# Mutations in a minibinder against the G domain of Obg

The target was the OBG-type G domain of the GTPase Obg from Caldicellulosiruptor bescii. The site comprised neighbouring helices and an adjoining loop, a surface rich in glutamate with some nonpolar side chains among the charges.

Target sequence: ADVGLIGYPNVGKSTFLSVATNARPEIANYPFTTKYPNLGIVYISEGESFVLADIPGLIEGASEGAGLGHQFLRHVERTKVLIHIVDVSGSEGREPVEDFIKINEELKKYSPELAQKPQIVAANKMDLPDAQAYFELFKEEIEKMGYEVYPVSAATGMGVREVLKRAYELLK

Starting minibinder, 75 residues: SRDARELERLARALMRFPILRRAARIILELLNAGMLSDRAIKMLIRRIRRVLERHEEDERWRRAGGGPRPPRRYR

This is the structural model for those sequences.
Amino acid sequence: ADVGLIGYPNVGKSTFLSVATNARPEIANYPFTTKYPNLGIVYISEGESFVLADIPGLIEGASEGAGLGHQFLRHVERTKVLIHIVDVSGSEGREPVEDFIKINEELKKYSPELAQKPQIVAANKMDLPDAQAYFELFKEEIEKMGYEVYPVSAATGMGVREVLKRAYELLK
Amino acid sequence: SRDARELERLARALMRFPILRRAARIILELLNAGMLSDRAIKMLIRRIRRVLERHEEDERWRRAGGGPRPPRRYR
């Protein structure tokens, strides 16, 4: 994969992947998405595309699937840019900044090389009524750590294209 | 309510730090408009306390003659 998604379950990662890869359904690689549900192609513009993958999903699938494990891990190893999706609303009762830190710690344990890749943070669930207040505090904390933060709503599509375009810029 | 007054106090304390003033204004605006649920108020109280502790710690570091403080990261 060119770009990898990371984040906890239920932060909107699968919805983000779906929205990101369905922008042009008539030219989308449906066998790709059917056979490898953790992968998809993102089309930015004519002749500009990249492969997007759910990194935790690929790692989990590698441990479960005999004969396919090396394919999933190869996609993980080829990841050049990360998109980290965080639910800033705390709807799961979790603390967004602590979740961000913990995921990066686990990523570093898994692959120090991957943990050092450029990482864009997508602050998800901005469609919720209280989200703006949560976002401003979250953004400040994350930017102080040296990361770019973008407000998104995977459910409505708001902000998703901006994140994808930024990830593509970082691939070049 | 008691929680709403506490949130207002904490949000005003954020104003002390220029980089946090935008967040403080948005929080106060939403609170005064009655647009924050009780759950959101309690969540914001906890988050603001942690943010203030971090910025006050950084301020004490600078006053003690320390250089720029590296970002907090777990190992």

All structures and binding outcomes here were computed, and none was measured experimentally. Each candidate was made from the best design so far, initially the starting sequence, which could not be placed reliably on the target.

1. The mutations p.Arg22Tyr + p.Met43Leu left the design a weaker binder in the prediction. They removed a positive charge from binder helix 2 and put a branched side chain in place of a flexible one on helix 3. Neither version had a dependable pose, so contacts could not explain the result.

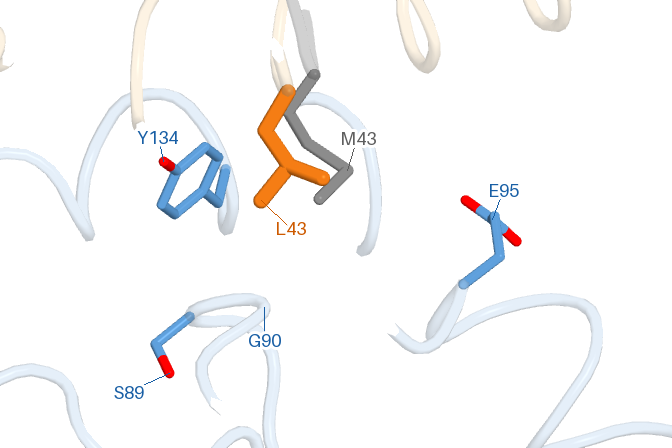
The p.Met43Leu mutation, with the old side chain in gray, the new one in orange, and target Ser89, Gly90, Glu95 and Tyr134 in blue. Dashes in these pictures mark polar contacts in a single prediction; the text counts only contacts that most of the models share.

2. With p.Leu36Lys + p.Arg47Ile + p.Arg72Ile, binding was expected to decrease relative to the starting design. A loop leucine became charged, while arginines in helix 3 and the tail became hydrophobic. The binder's placement was again too uncertain to interpret, and the starting design was retained.

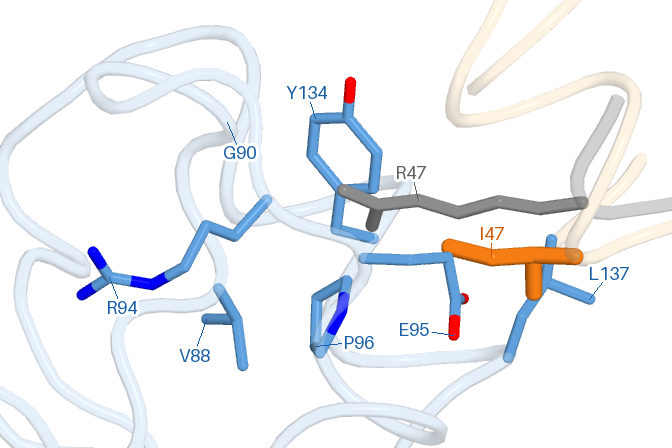
The p.Arg47Ile mutation, with target Glu95, Pro96, Tyr134 and Leu137.

3. Once p.Ile19Val + p.Arg22Lys was introduced, the modelled interaction strengthened, and this became the best design so far. A credible pose emerged, in which Lys22 on binder helix 2 lay against target Glu136 and formed a salt bridge with it, while Val19 just grazed target Glu140. Lysine plausibly suited this acidic edge, but arginine was also positive, and neither mutation was tested alone.

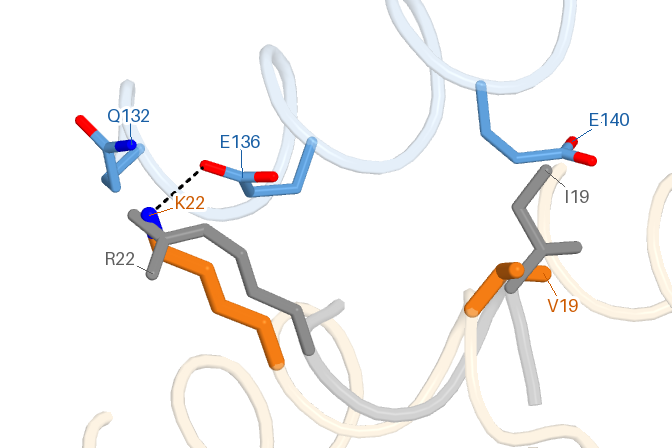
The p.Ile19Val + p.Arg22Lys mutations, with target Gln132, Glu136 and Glu140.

4. Against the best design so far, p.Met43Ile + p.Leu44Tyr lost on predicted affinity. Both original residues on binder helix 3 had rested against target Tyr134, and the candidate had no reliable pose. A beta-branched isoleucine beside a bulky tyrosine may have fitted that ring less well than methionine and leucine did.

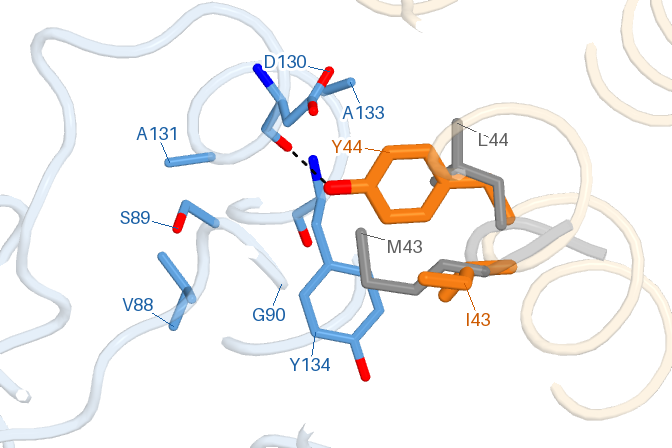
The p.Met43Ile + p.Leu44Tyr mutations, with target Gly90, Asp130, Ala133 and Tyr134.

5. With p.Pro71Arg + p.Tyr74Arg in place, the binder was predicted to bind about as before, and the pair was not kept. In the tail, Pro71 had leaned on target Met145 and Tyr74 had brushed target Asn104, whereas neither arginine found a lasting partner. Changes elsewhere may have balanced out: binder Arg39 and Arg50 gained contacts, while Ile27, Met43 and Arg54 lost some.

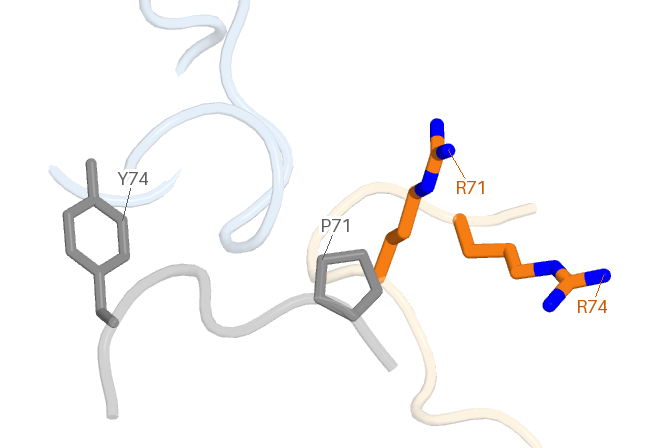
The p.Pro71Arg + p.Tyr74Arg mutations, with the old binder superposed on the new pose and no target residue near enough to draw.

6. The pair p.Ile27Trp + p.Arg73Ile left the binder's computed hold on the target looser. Binder Ile27 had sat against target Leu137, while Arg73 had contacted target Tyr147 and hydrogen-bonded to the Gly146 backbone. The pose became uncertain, perhaps because tryptophan crowded the helix interface or because an isoleucine side chain could not donate that hydrogen bond.

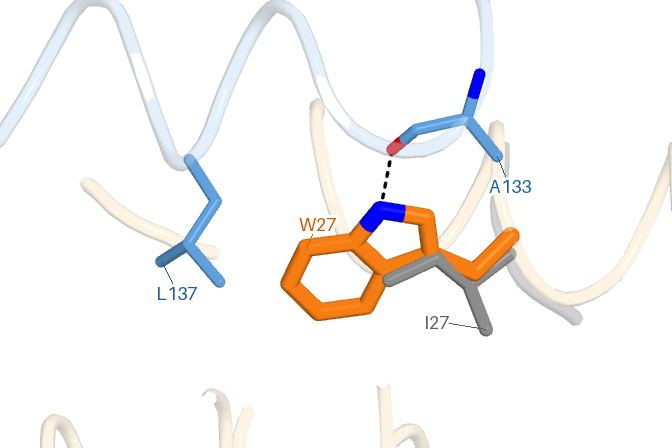
The p.Ile27Trp mutation, with target Ala133 and Leu137.

7. The mutations p.Leu20Phe + p.Tyr74Arg made for a weaker predicted binder. Leu20 on helix 2 had lain against target Glu140, Tyr74 had only skimmed target Asn104, and the candidate could not be placed reliably. Since Arg74 had been tolerated in candidate 5, suspicion fell on the larger, rigid phenylalanine, though it was not tested alone.

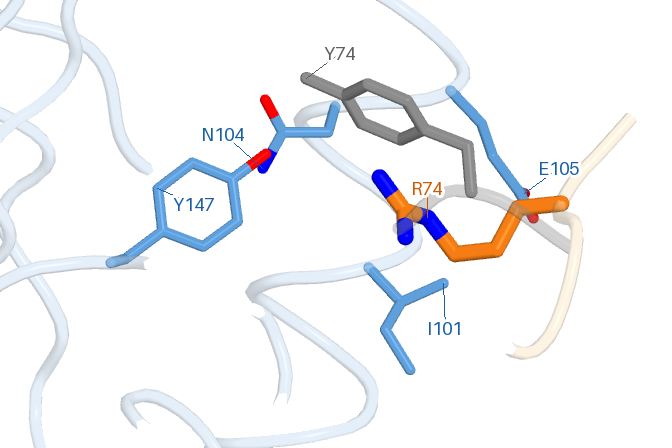
The p.Tyr74Arg mutation, with the old binder superposed on the new pose beside target Ile101, Asn104, Glu105 and Tyr147.

8. With p.Ala23Arg + p.Leu30Asn + p.Arg73Val, binding was expected to increase, and all three were carried forward. Binder Ala23 had scarcely reached target Glu136 and Leu137; arginine lay along both, hydrogen-bonded to the Glu136 backbone and formed a salt bridge with Glu140. Asn30 gave up leucine's packing against target Asp130, and Val73 let go of target Gly146 and Tyr147. Meanwhile, in the binder loop, Met35 settled against target Pro129 and Ser37 gained hydrogen bonds to Asp130. That better-seated loop may have mattered, but no single mutation could be credited.

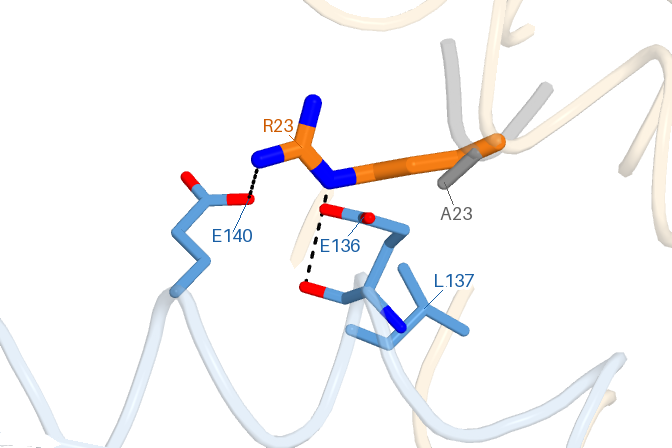
The p.Ala23Arg mutation, with target Glu136, Leu137 and Glu140.

9. Once p.Glu53Arg + p.Tyr74Arg was introduced, the modelled interaction weakened slightly. Binder position 53 made no persistent contact in either form. At position 74, packing against target Lys144 and Met145 was exchanged for a salt bridge with Glu141, while binder Arg50 lost its bridge to target Glu98. The new charge pair apparently did not quite repay the losses.

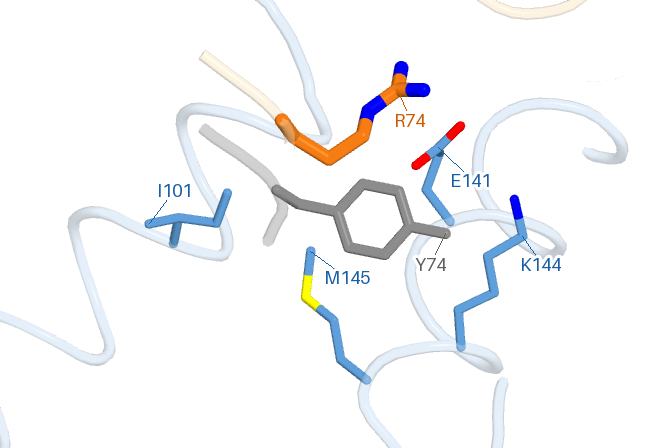
The p.Tyr74Arg mutation, with target Ile101, Glu141, Lys144 and Met145.

10. Against the best design so far, p.Ser37His + p.Ala40Lys lost heavily on predicted affinity. Binder Ser37 had hydrogen-bonded to target Asp130 through both backbone and side chain, with Ala40 tucked against the same aspartate. No trustworthy pose remained. Although lysine offered a complementary charge, this close approach probably left too little room for larger residues.

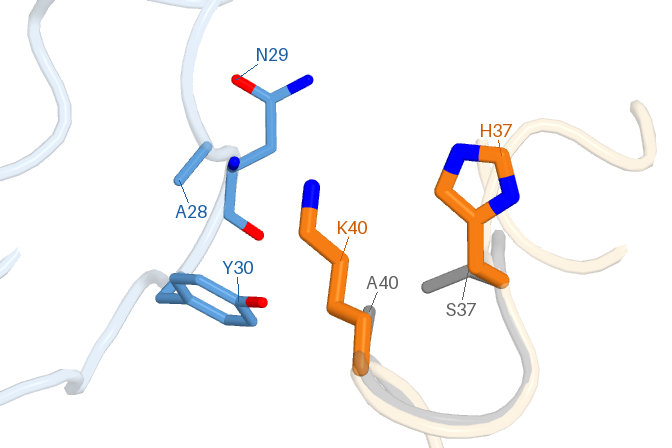
The p.Ser37His + p.Ala40Lys mutations, with the old binder superposed on the new pose beside target Ala28, Asn29 and Tyr30.

11. With p.Arg23Lys + p.Arg39Leu in place, the binder was predicted to bind much as before, and the pair was not kept. Lys23 preserved the packing and the salt bridge to target Glu140, though not the backbone hydrogen bond. Leu39 only brushed the target loop, where arginine had hydrogen-bonded to the backbones of Gly90 and Ser91. Those bonds therefore seemed dispensable here.

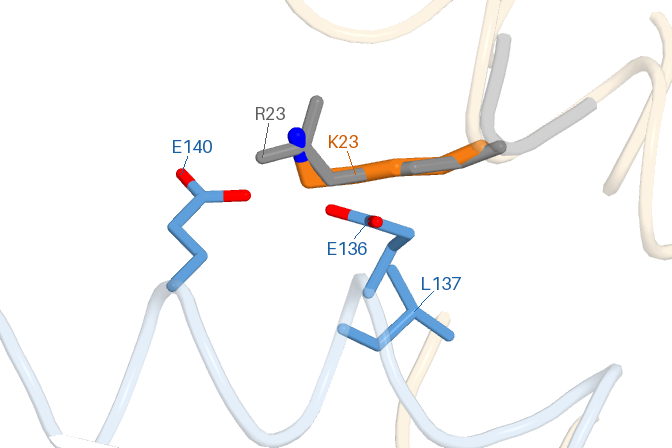
The p.Arg23Lys mutation, with target Glu136, Leu137 and Glu140.

12. The combination p.Asn30Val + p.Arg39Tyr + p.Met43Trp left the computed hold far looser. Binder Asn30 had made only glancing contacts, but Arg39 had engaged the target loop, and Met43 had nestled among target Gly90, Glu95, Pro96 and Tyr134. The candidate lacked a dependable pose. Large aromatic rings one helical turn apart may have overfilled a space that accommodated flexible chains.

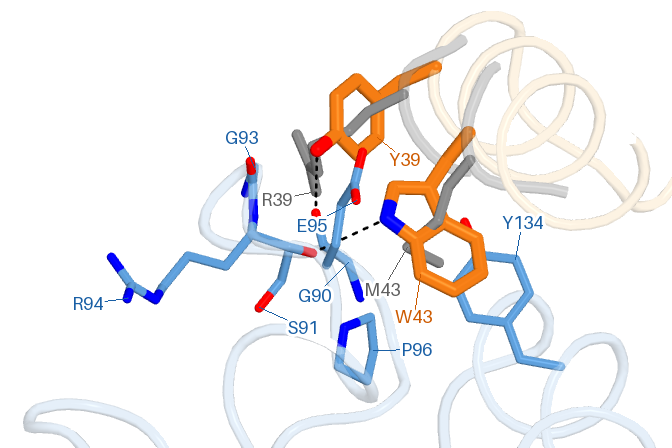
The p.Arg39Tyr + p.Met43Trp mutations, with target Gly90, Ser91, Glu95, Pro96 and Tyr134.

13. The mutations p.Arg47Trp + p.Tyr74Lys left a far weaker predicted binder. Arg47 had formed salt bridges with target Glu95 and Glu141, hydrogen-bonded to Tyr134 and lain across Val97, Tyr134 and Leu137. Binder Tyr74 had rested on target Lys144 and Met145. The pose was now unreliable. Tryptophan could not reproduce arginine's combination of reach and charge, making it the likelier cause, although the tail mutation may have contributed.

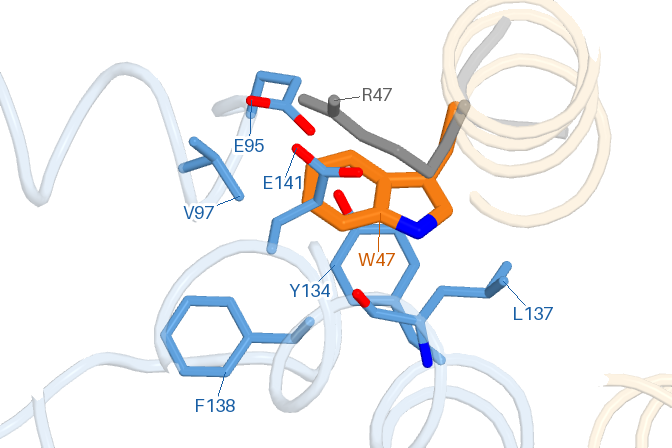
The p.Arg47Trp mutation, with target Glu95, Val97, Tyr134, Leu137 and Glu141.

14. With p.Met43Glu + p.Arg54Lys, binding was expected to decrease sharply. Binder Met43 had packed beside target Glu95 and Tyr134, and Arg54 had paired with target Glu140 and Glu141. No convincing pose survived. Lysine conserved the charge at 54, whereas glutamate at 43 would have placed an acid in a partly nonpolar recess beside another acid, a more plausible source of trouble.

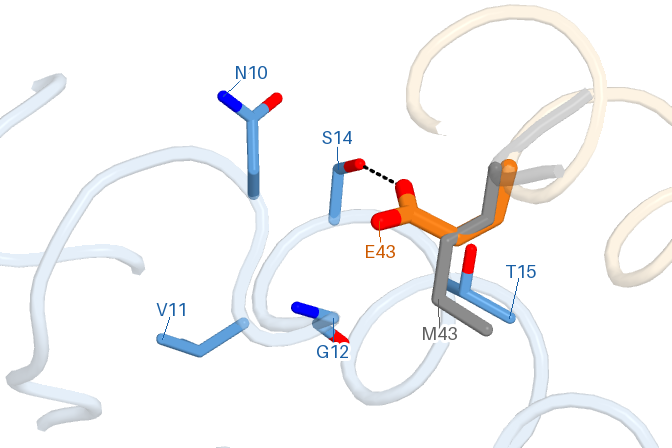
The p.Met43Glu mutation, with the old binder superposed on the new pose beside target Asn10, Val11, Gly12, Ser14 and Thr15.

15. Once p.Ser37Asn + p.His55Tyr was introduced, the modelled interaction weakened greatly. Both original residues had hydrogen-bonded to target acids, Ser37 to Asp130 and His55 to Glu140, and the candidate's placement was uncertain. The replacements could also donate hydrogen bonds, so size and geometry were probably at issue. As in candidate 10, the serine's own contribution was not isolated.

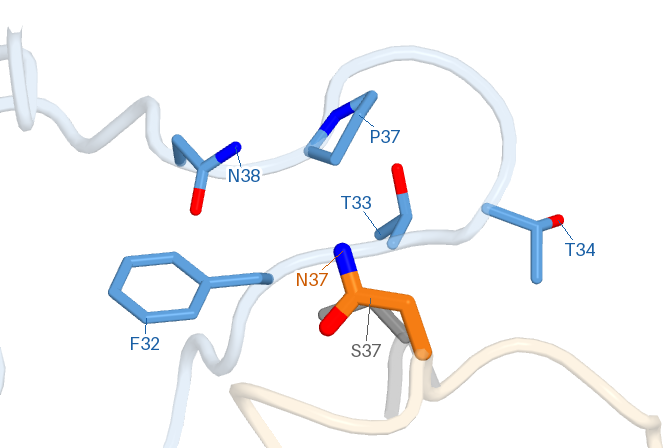
The p.Ser37Asn mutation, with the old binder superposed on the new pose beside target Phe32, Thr33, Thr34, Pro37 and Asn38.

16. Against the best design so far, p.Arg23Ala + p.Arg54Asp won by a wide margin on predicted affinity and was carried forward. The restored Ala23 packed against target Glu136 and Leu137 but gave up the salt bridge to Glu140. Asp54 lost arginine's bridges to target Glu140 and Glu141 and sat near the like-charged Glu141, although it also removed a positive charge from beside target Lys144. Those local changes hardly explained the gain. However, binder Leu20, Lys22 and Ile27 gained packing against target Glu140, Glu136 and Leu137, respectively, suggesting that the shorter side chains together let helix 2 sit more snugly.

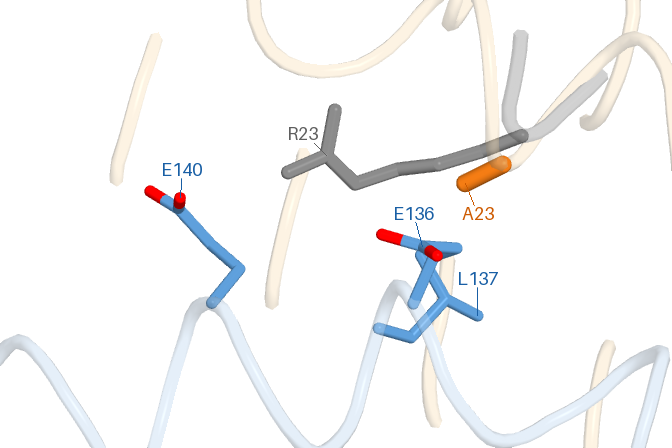
The p.Arg23Ala mutation, with target Glu136, Leu137 and Glu140.

17. With p.Ile26Lys + p.His55Glu in place, the binder was predicted to bind about as before, and neither mutation was kept. Lys26 lay against target Gln132, which isoleucine had only grazed. Glu55 exchanged histidine's hydrogen bond to target Glu140 for a salt bridge with target Lys144. It remained near Glu140, however, so repulsion may have offset the attraction.

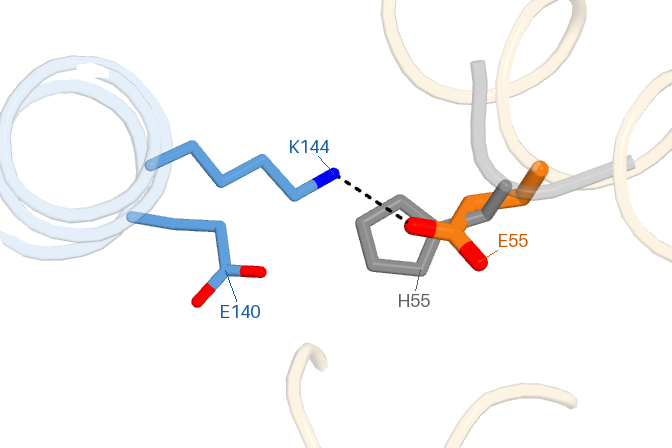
The p.His55Glu mutation, with target Glu140 and Lys144.

18. The pair p.Ile26Thr + p.Asn30Leu left the computed hold essentially as it was and was not carried forward. Thr26, like isoleucine, made only light contact. Leu30 replaced asparagine's hydrogen bond to the target Pro129 backbone with packing against Pro129, Gln132 and Ala133. This rim of the interface appeared to accept either polar or nonpolar contacts.

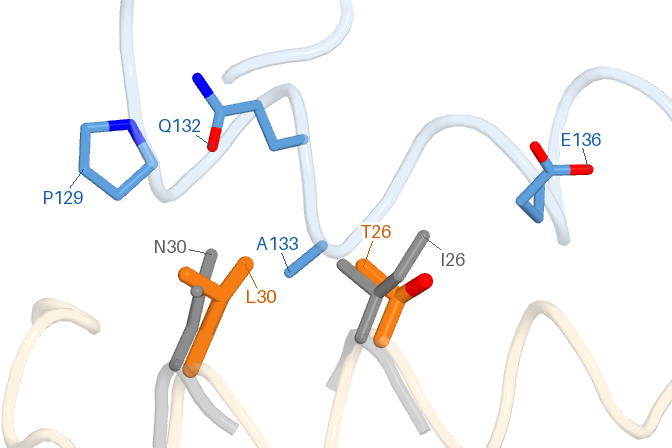
The p.Ile26Thr + p.Asn30Leu mutations, with target Pro129, Gln132, Ala133 and Glu136.

19. Against the best design so far, p.Ala13Gln + p.Ile48Val + p.Tyr74Arg roughly tied on predicted affinity and was not kept. Position 13 on binder helix 1 had no lasting target contact either way. The shorter Val48 barely reached target Leu137, which isoleucine had packed against, and Arg74 lost tyrosine's contacts with target Ile101 and Met145. The remaining interface apparently absorbed these losses.

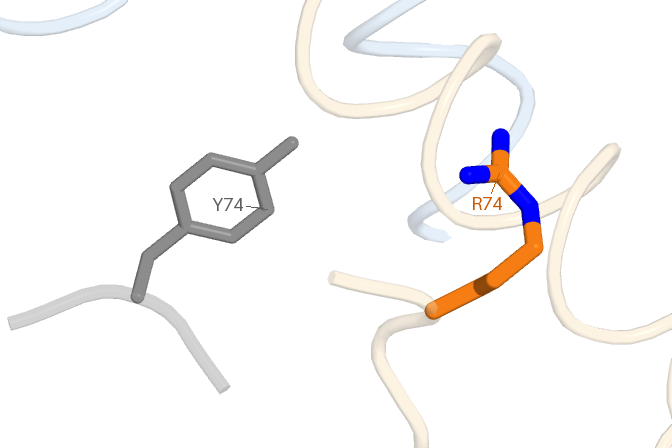
The p.Tyr74Arg mutation, with the old binder superposed on the new pose and no target residue near enough to draw.

The best design overall was candidate 16, which differed from the start by p.Ile19Val + p.Arg22Lys + p.Leu30Asn + p.Arg54Asp + p.Arg73Val. It was predicted to bind far better than the start, with a confidently modelled interface.

Final sequence: SRDARELERLARALMRFPVLRKAARIILENLNAGMLSDRAIKMLIRRIRRVLEDHEEDERWRRAGGGPRPPRVYR

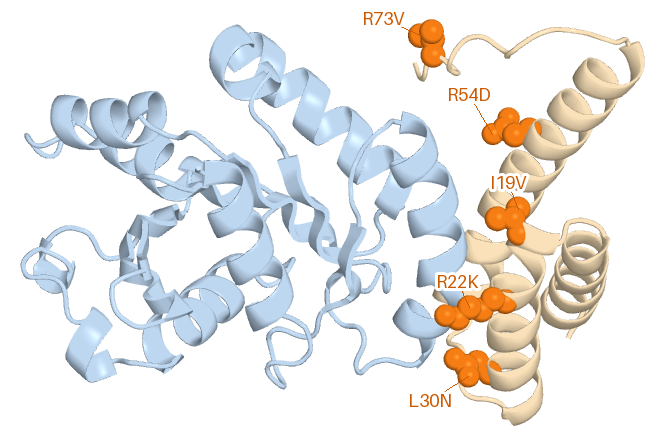
The whole final complex, with the target in pale blue, the binder in pale orange and side chains that differ from the start as orange spheres.

Taken together, the predictions favored a binder whose second and third helices fitted closely around target Ala133, Tyr134 and Leu137. On helix 3, that meant flexible, nonpolar Met43, aliphatic Leu44, and a long, positive Arg47 that crossed the hydrophobic patch to reach target Glu95 and Glu141. On helix 2, it meant aliphatic Leu20 and Ile27, Lys22 paired with target Glu136, and a small Ala23, at least alongside Asp54. At target Asp130, the preference was for a compact hydrogen-bonding Ser37 beside a small Ala40. Binder positions 26, 30 and 74 were more forgiving.

Because mutations came in groups, these preferences remained inferences. The predictions disfavored candidates with aromatic bulk at binder positions 20, 27, 43, 44 or 47, larger residues at 37 and 40, or an acid at 43. Despite the acidic surface, extra arginines brought no dependable benefit, and close fit appeared to count for more than additional salt bridges.